User: The target is the adaptor protein ClpS core domain-containing protein from Mesangiospermae.

Target sequence: MHSSPPRNLQYQDRRKSQKRKSKKMAPPYRVILHNDNFNKREYVVQVLMKVIPGMTVDNAVNIMQEAHINGLAVVIVCAQADAEQHCMQLRGNGLLSSVEPDGGGC

Starting binder sequence: SQEEIEWYLDLFAEMAREGVFDREMMALARVIVRLYREYKRAKDNGESTEEEVRDDEEFLLFPGEILLEMALRSENAGKAARILRRFQ

Predicted starting complex, target first:
């Protein structure tokens, strides 16, 4: 009989780590792409793939479509310094971007 | 137009069946199908203006063109080209 290993021991270790990360440390940040009417959709996808590490074409298309439909989309969640760098690079390529704490940051 | 988008979808279904698409191309193909279903639902339900329909159609053609180019530049480019020729 092959049951999953007990997750209780691993879960308790993760809770201690998560508690420390969520309380005093800077939370992860999300890079937001806002819809715009100036840039062609092709260009938006190309910039996302150029600027964002690990960006795939299907994800870039999804992100661009989400921004088009909903007015904004989350591009990536990462450390604040990296998020700010990505935001600056997106803005430097003519896209509308902002950064905010992920998950409400209290 | 809708007819052009559906032509791409039929083409891509054949390419997928023939094993042209790798994992990345299959991921994009699935996105295109989802976008088409959303576009078709909004259009058929009268939820889109003529301008929004035109914009959505142009938007859908763009990832279709990307997927076709990926297939024609892939390791399976010869097979992709032969399938494309059958669709013309």

Model: Every structure and outcome here comes from computed predictions of the interface, not from measured affinities.

User: The first step is E24R, in the binder's helix 2, where E24 rests against target V57. What happens?

Model: This is expected to hurt, so the starting design remains the parent sequence. The variant has no reliable placement on the target. The mutation reverses a charge, but the old contact with an uncharged valine does not explain why that matters.

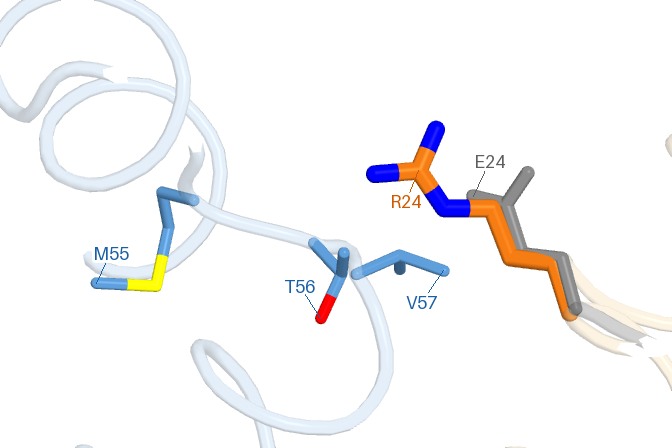
E24R overlaid on the earlier pose near M55, T56 and V57, with the old side chain gray, the new one orange and target residues blue. These views use one predicted model apiece and draw its polar contacts as dashes; some don't hold up in repeat predictions, and the text doesn't count them.

User: What about F62Y in helix 3? The binder's F62 lies against target R41, E42 and V45.

Model: Computed binding goes down, and F62 stays. The prediction no longer settles on a bound arrangement. Tyrosine adds a hydroxyl to the tip of the ring, which may be costly to tuck against the target without a hydrogen-bond partner.

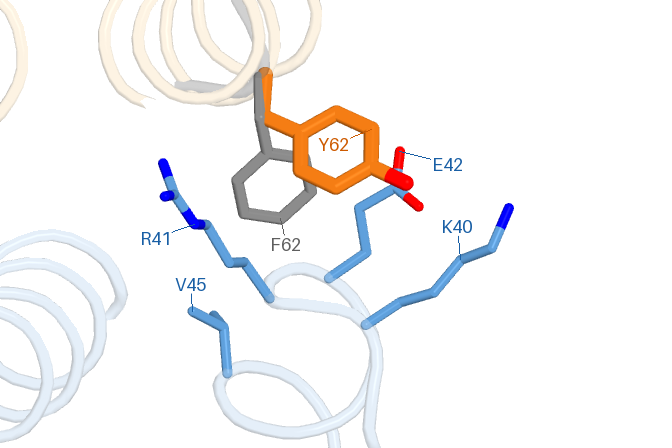
F62Y overlaid on the earlier pose, with target K40, R41, E42 and V45.

User: Next come L28E and F59H together. Binder L28, in helix 2, touches target D58 and V61, while F59, in helix 3, touches target R41, M64 and Q65.

Model: The pair is expected to hurt and is dropped. No dependable complex emerges. Both mutations make a hydrophobic contact more polar, and the glutamate could also repel target D58, but their effects cannot be separated.

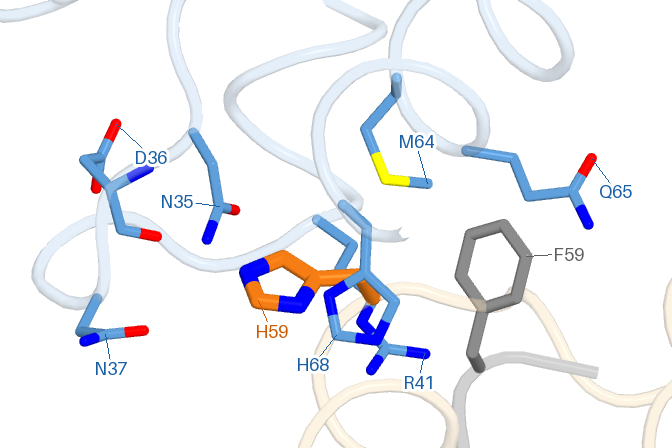
F59H overlaid on the earlier pose, with target residues including R41, M64 and Q65.

User: And R23E with V53E? These binder positions, in helices 2 and 3, have no lasting contact with the target.

Model: Computed binding falls, so the parent sequence is unchanged. The docking becomes uncertain, which direct contacts cannot account for. The pair makes an already acidic binder more negative, possibly disturbing its fold or its approach to the target.

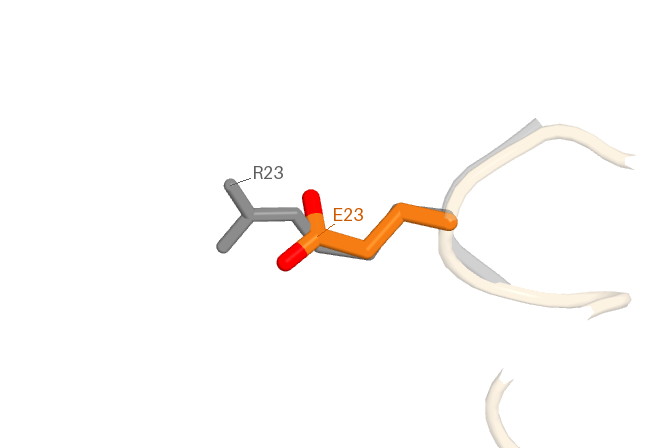
R23E, with no target residue near enough to draw.

User: How does L35R fare? The binder's L35 sits in helix 2 against target Q65.

Model: It is expected to hurt, and the leucine is kept. The variant finds no convincing position on the target. A long, charged arginine may fit poorly where a compact hydrophobic side chain lies against the target's helix.

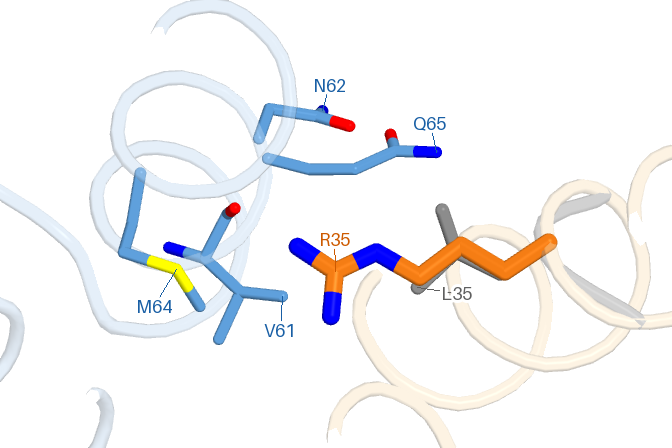
L35R overlaid on the earlier pose, with target V61, N62, M64 and Q65.

User: Now take A29Y with F62W. Binder A29, in helix 2, has no regular partner on the target, and F62 touches target R41, E42 and V45.

Model: Computed binding goes up, and both mutations enter the parent sequence. Y29 makes no stable target contact, while W62 lies on target E42 and V45. Binder V31 gains contact with target D58 and V61, and binder D56 forms a salt bridge with target R41. Meanwhile, binder F59 leaves target Q65 and binder M70 leaves target V57.

Tryptophan offers a broad ring without tyrosine's projecting hydroxyl, which may suit this patch. Y29 could also act through the fold, so neither mutation gets sole credit.

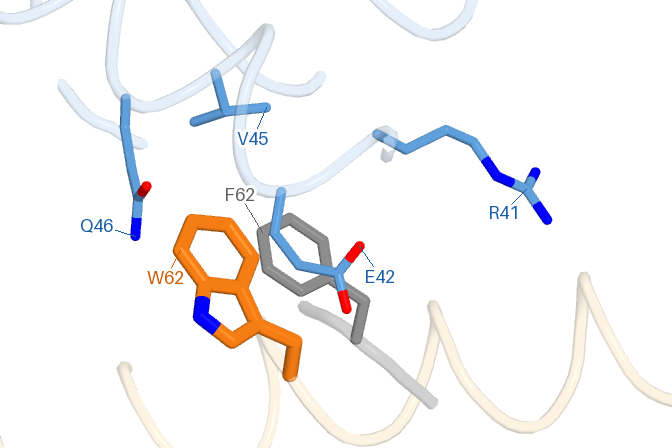
F62W with target R41, E42, V45 and Q46.

User: What does E65K do? The binder's E65 is in helix 3 and makes no persistent contact with the target.

Model: It is expected to help a great deal, and K65 is carried forward. The lysine has no persistent target contact either, so the contacts leave the gain unexplained. Swapping an acid for a base might relieve repulsion within the acidic binder or improve longer-range electrostatics.

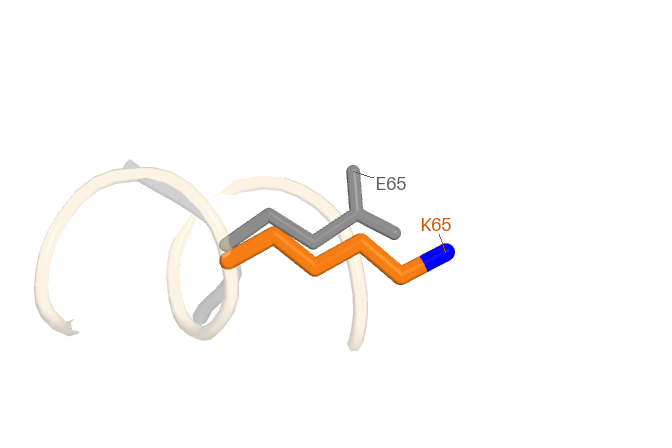
E65K, with no target residue within drawing range.

User: Suppose D55E and F59M are made together in helix 3. Binder D55 has a backbone hydrogen bond with target R41, and F59 now touches target R41, V61 and M64.

Model: Computed binding drops sharply, and neither is kept. The complex can no longer be modelled with confidence. Methionine is hydrophobic but lacks a flat, rigid ring, and the longer acid might disturb the geometry near target R41. Either could be responsible.

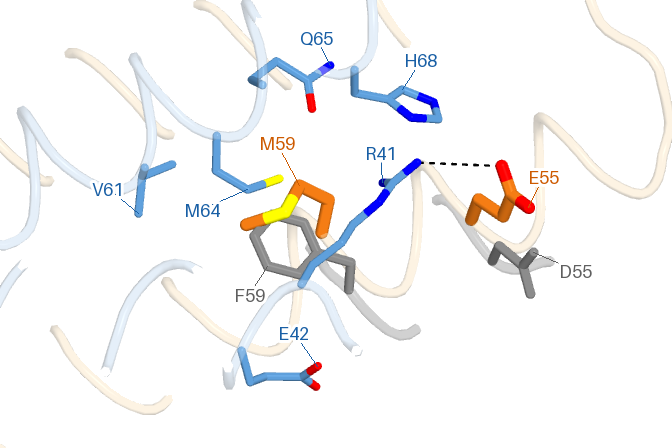
F59M and D55E with target residues including R41, V61 and M64.

User: What about A27L? The binder's A27, in helix 2, is up against target D58.

Model: This is expected to hurt badly, so alanine stays. There is no trustworthy bound structure for the variant. A branched, nonpolar leucine may be hard to accommodate so close to a charged aspartate.

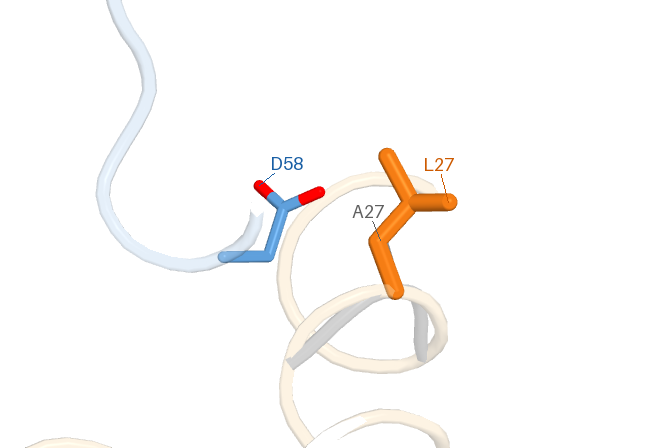
A27L overlaid on the earlier pose beside target D58.

User: The next step is R34P, also in helix 2. Binder R34 hydrogen bonds to target N62.

Model: Computed binding goes down steeply, and the mutation is discarded. The binder loses its well-defined placement. Proline cannot make arginine's side-chain hydrogen bond and also lacks the backbone NH that a helix uses, so both contact and fold may suffer.

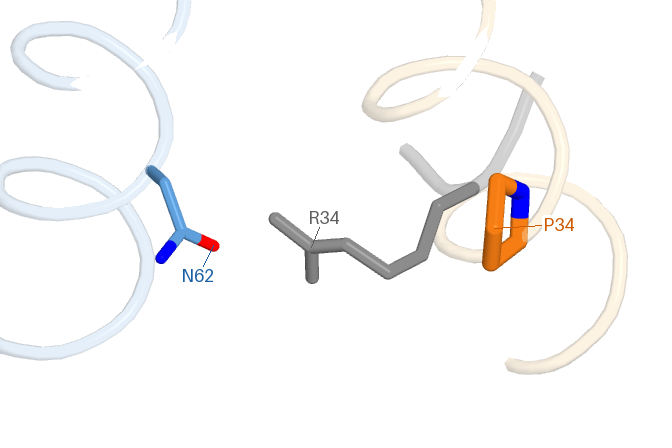
R34P near target N62.

User: And W62N, where the binder's tryptophan covers target E42 and V45?

Model: Asparagine is expected to hurt severely, and the parent sequence keeps W62. No clear binding mode remains. A small polar amide probably cannot replace a broad ring over the valine and the nonpolar part of the glutamate.

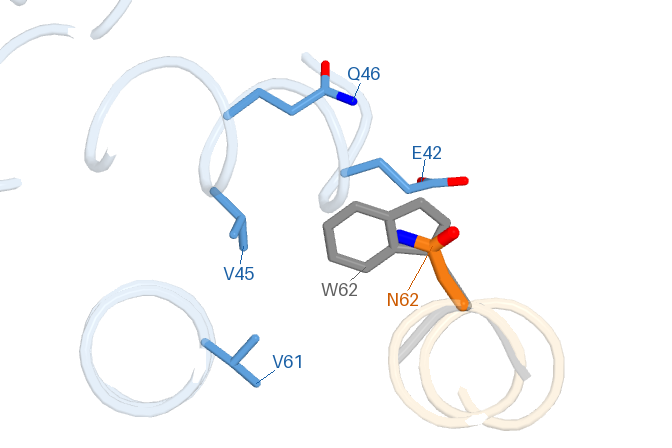
W62N overlaid on the earlier pose, with target E42, V45, Q46 and V61.

User: How about P63L in helix 3? Binder P63 touches target V61 in the starting design, but has no consistent contact in the current parent sequence.

Model: Computed binding rises substantially, and L63 joins the parent sequence. The leucine nestles against target V61. Binder R34 and E38 each gain a hydrogen bond to target Q65, and binder E24 picks up target T56. Binder V31 loses target N62, and binder L35 loses target Q65. Leucine probably supplies hydrophobic contact while letting helix 3 take a more regular shape.

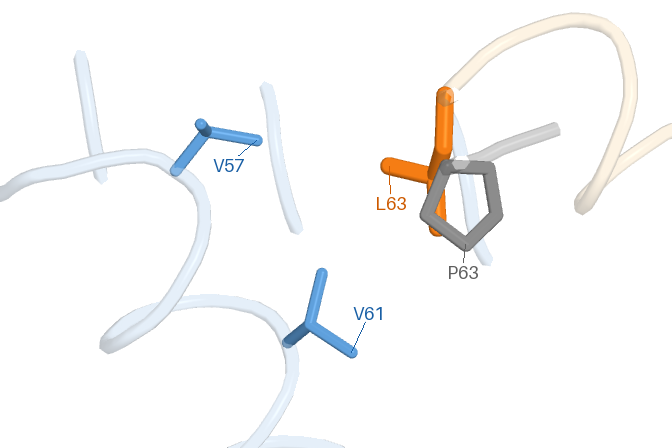
P63L with target V57 and V61.

User: Next are L28M and R34S in helix 2. Binder L28 now touches target V57, and R34 hydrogen bonds to target N62 and Q65.

Model: Together they are expected to hurt, and both are left behind. M28 touches target V57 and D58, but S34 has no lasting partner. Binder E38 loses its bond to target Q65, and L63 comes off target V61. Binder L35 regains target Q65, while binder E24 moves near the like-charged target D58. Serine is probably too short to replace arginine's bonds, though methionine may contribute to the decline.

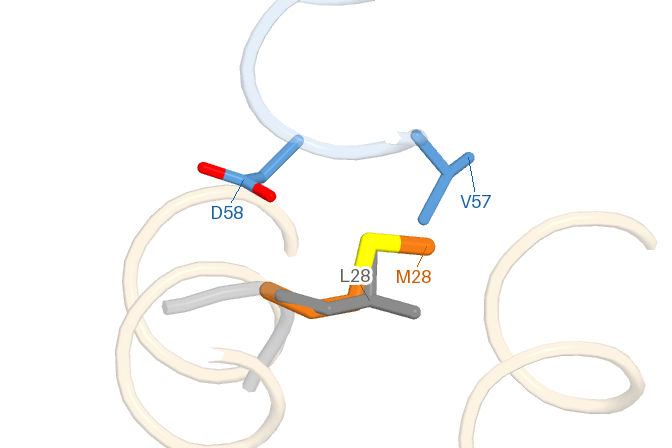
L28M with target V57 and D58.

User: What of A27N with E58Y? Binder A27 touches target D58. The binder's own E58, in helix 3, forms a salt bridge with target K40 but is also near the negative target E42.

Model: Computed binding is essentially unchanged, and the parent sequence stands. N27 still touches target D58, while Y58 only grazes target E42. Losing an attraction and a repulsion together may roughly balance out. Polar asparagine may also suit the aspartate better than leucine does, although the pairing could hide opposing effects.

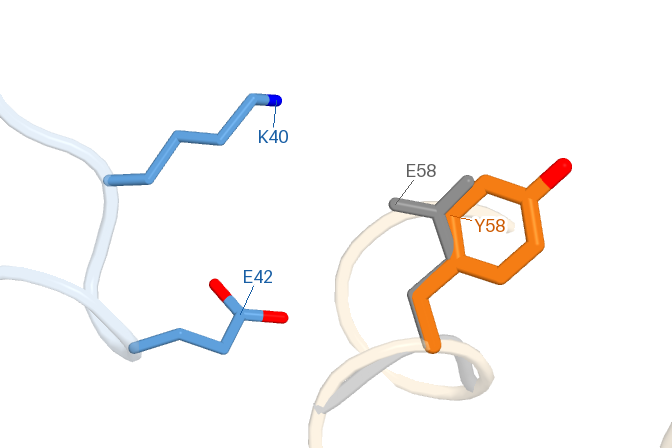
E58Y with target K40 and E42.

User: Back in helix 2, what does E24F do? Binder E24 now rests on T56, in a target loop.

Model: It is expected to make little difference and is not adopted. F24 just brushes target T56, so the ring seems to find little surface to bury.

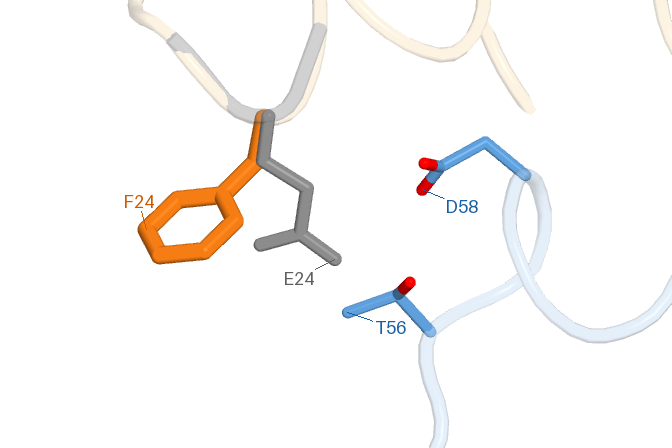
E24F with target T56 and D58.

User: And E24L, replacing the same glutamate beside target T56?

Model: Computed binding holds about level, so E24 remains. L24 keeps the contact with target T56. The position apparently needs no negative charge and gains little from hydrophobicity. Arginine's poor showing comes from a different parent sequence and remains unexplained.

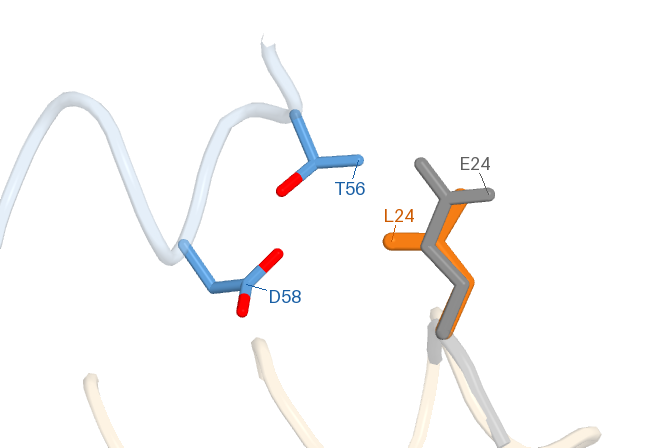
E24L with target T56 and D58.

User: What about D56G in helix 3? Binder D56 forms a salt bridge with target R41.

Model: This is expected neither to help nor to hurt appreciably, and D56 is retained. Glycine loses the salt bridge and hardly reaches target R41. The bridge may add little, perhaps because it competes with water and binder D55 and F59 also engage that arginine in the parent sequence.

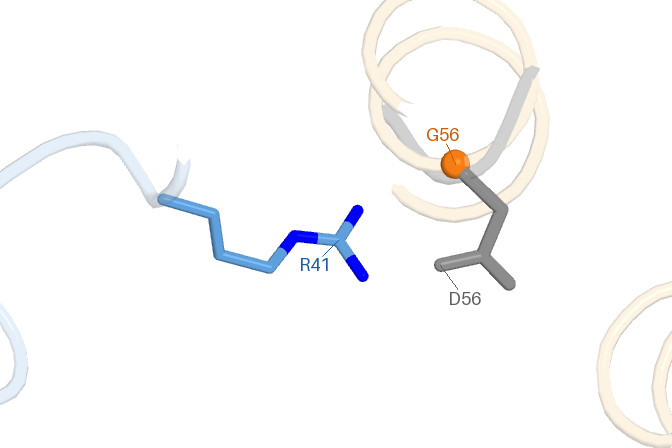
D56G beside target R41.

User: Which design is best overall, and what does this target want from a binder?

Model: The best design carries A29Y, F62W, P63L and E65K. Its interface is confidently predicted, and its computed binding is far above that of the start.

Final binder sequence: SQEEIEWYLDLFAEMAREGVFDREMMALYRVIVRLYREYKRAKDNGESTEEEVRDDEEFLLWLGKILLEMALRSENAGKAARILRRFQ

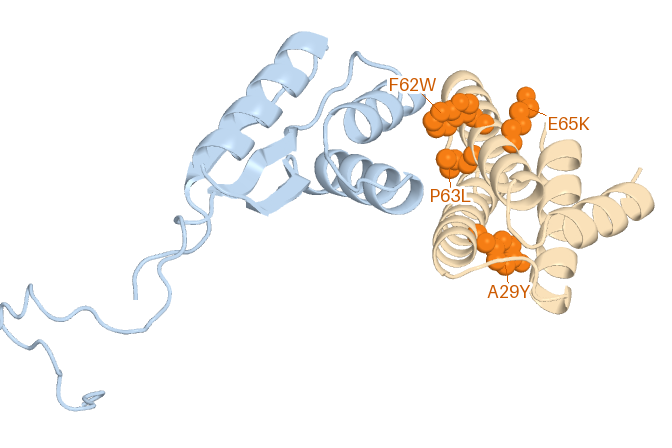
The final complex, with the target pale blue, the binder pale orange and side chains that differ from the start as orange spheres.

The predictions favor large hydrophobic side chains on the binder's helix 3. F59 spans target R41, E42, V45, V61 and M64, W62 covers target E42, V45 and Q46, and L63 meets target V61. The case for phenylalanine at 59 and for tryptophan over phenylalanine at 62 rests on paired mutations. Lysine is favored over glutamate at binder position 65, despite having no stable target contact.

On helix 2, the favored design has a small A27 against target D58, with hydrophobic L28 and V31 along target V57, D58 and V61. Long polar side chains at R34 and E38 hydrogen bond to the target, both reaching Q65 and R34 also reaching N62. Binder position 24 accepts phenylalanine or leucine without gain, and the salt bridge from binder D56 appears dispensable.

The predictions argue against proline at binder positions 34 and 63, tyrosine or asparagine at 62, leucine at 27 and, at least in the starting design, arginine at 24 or 35.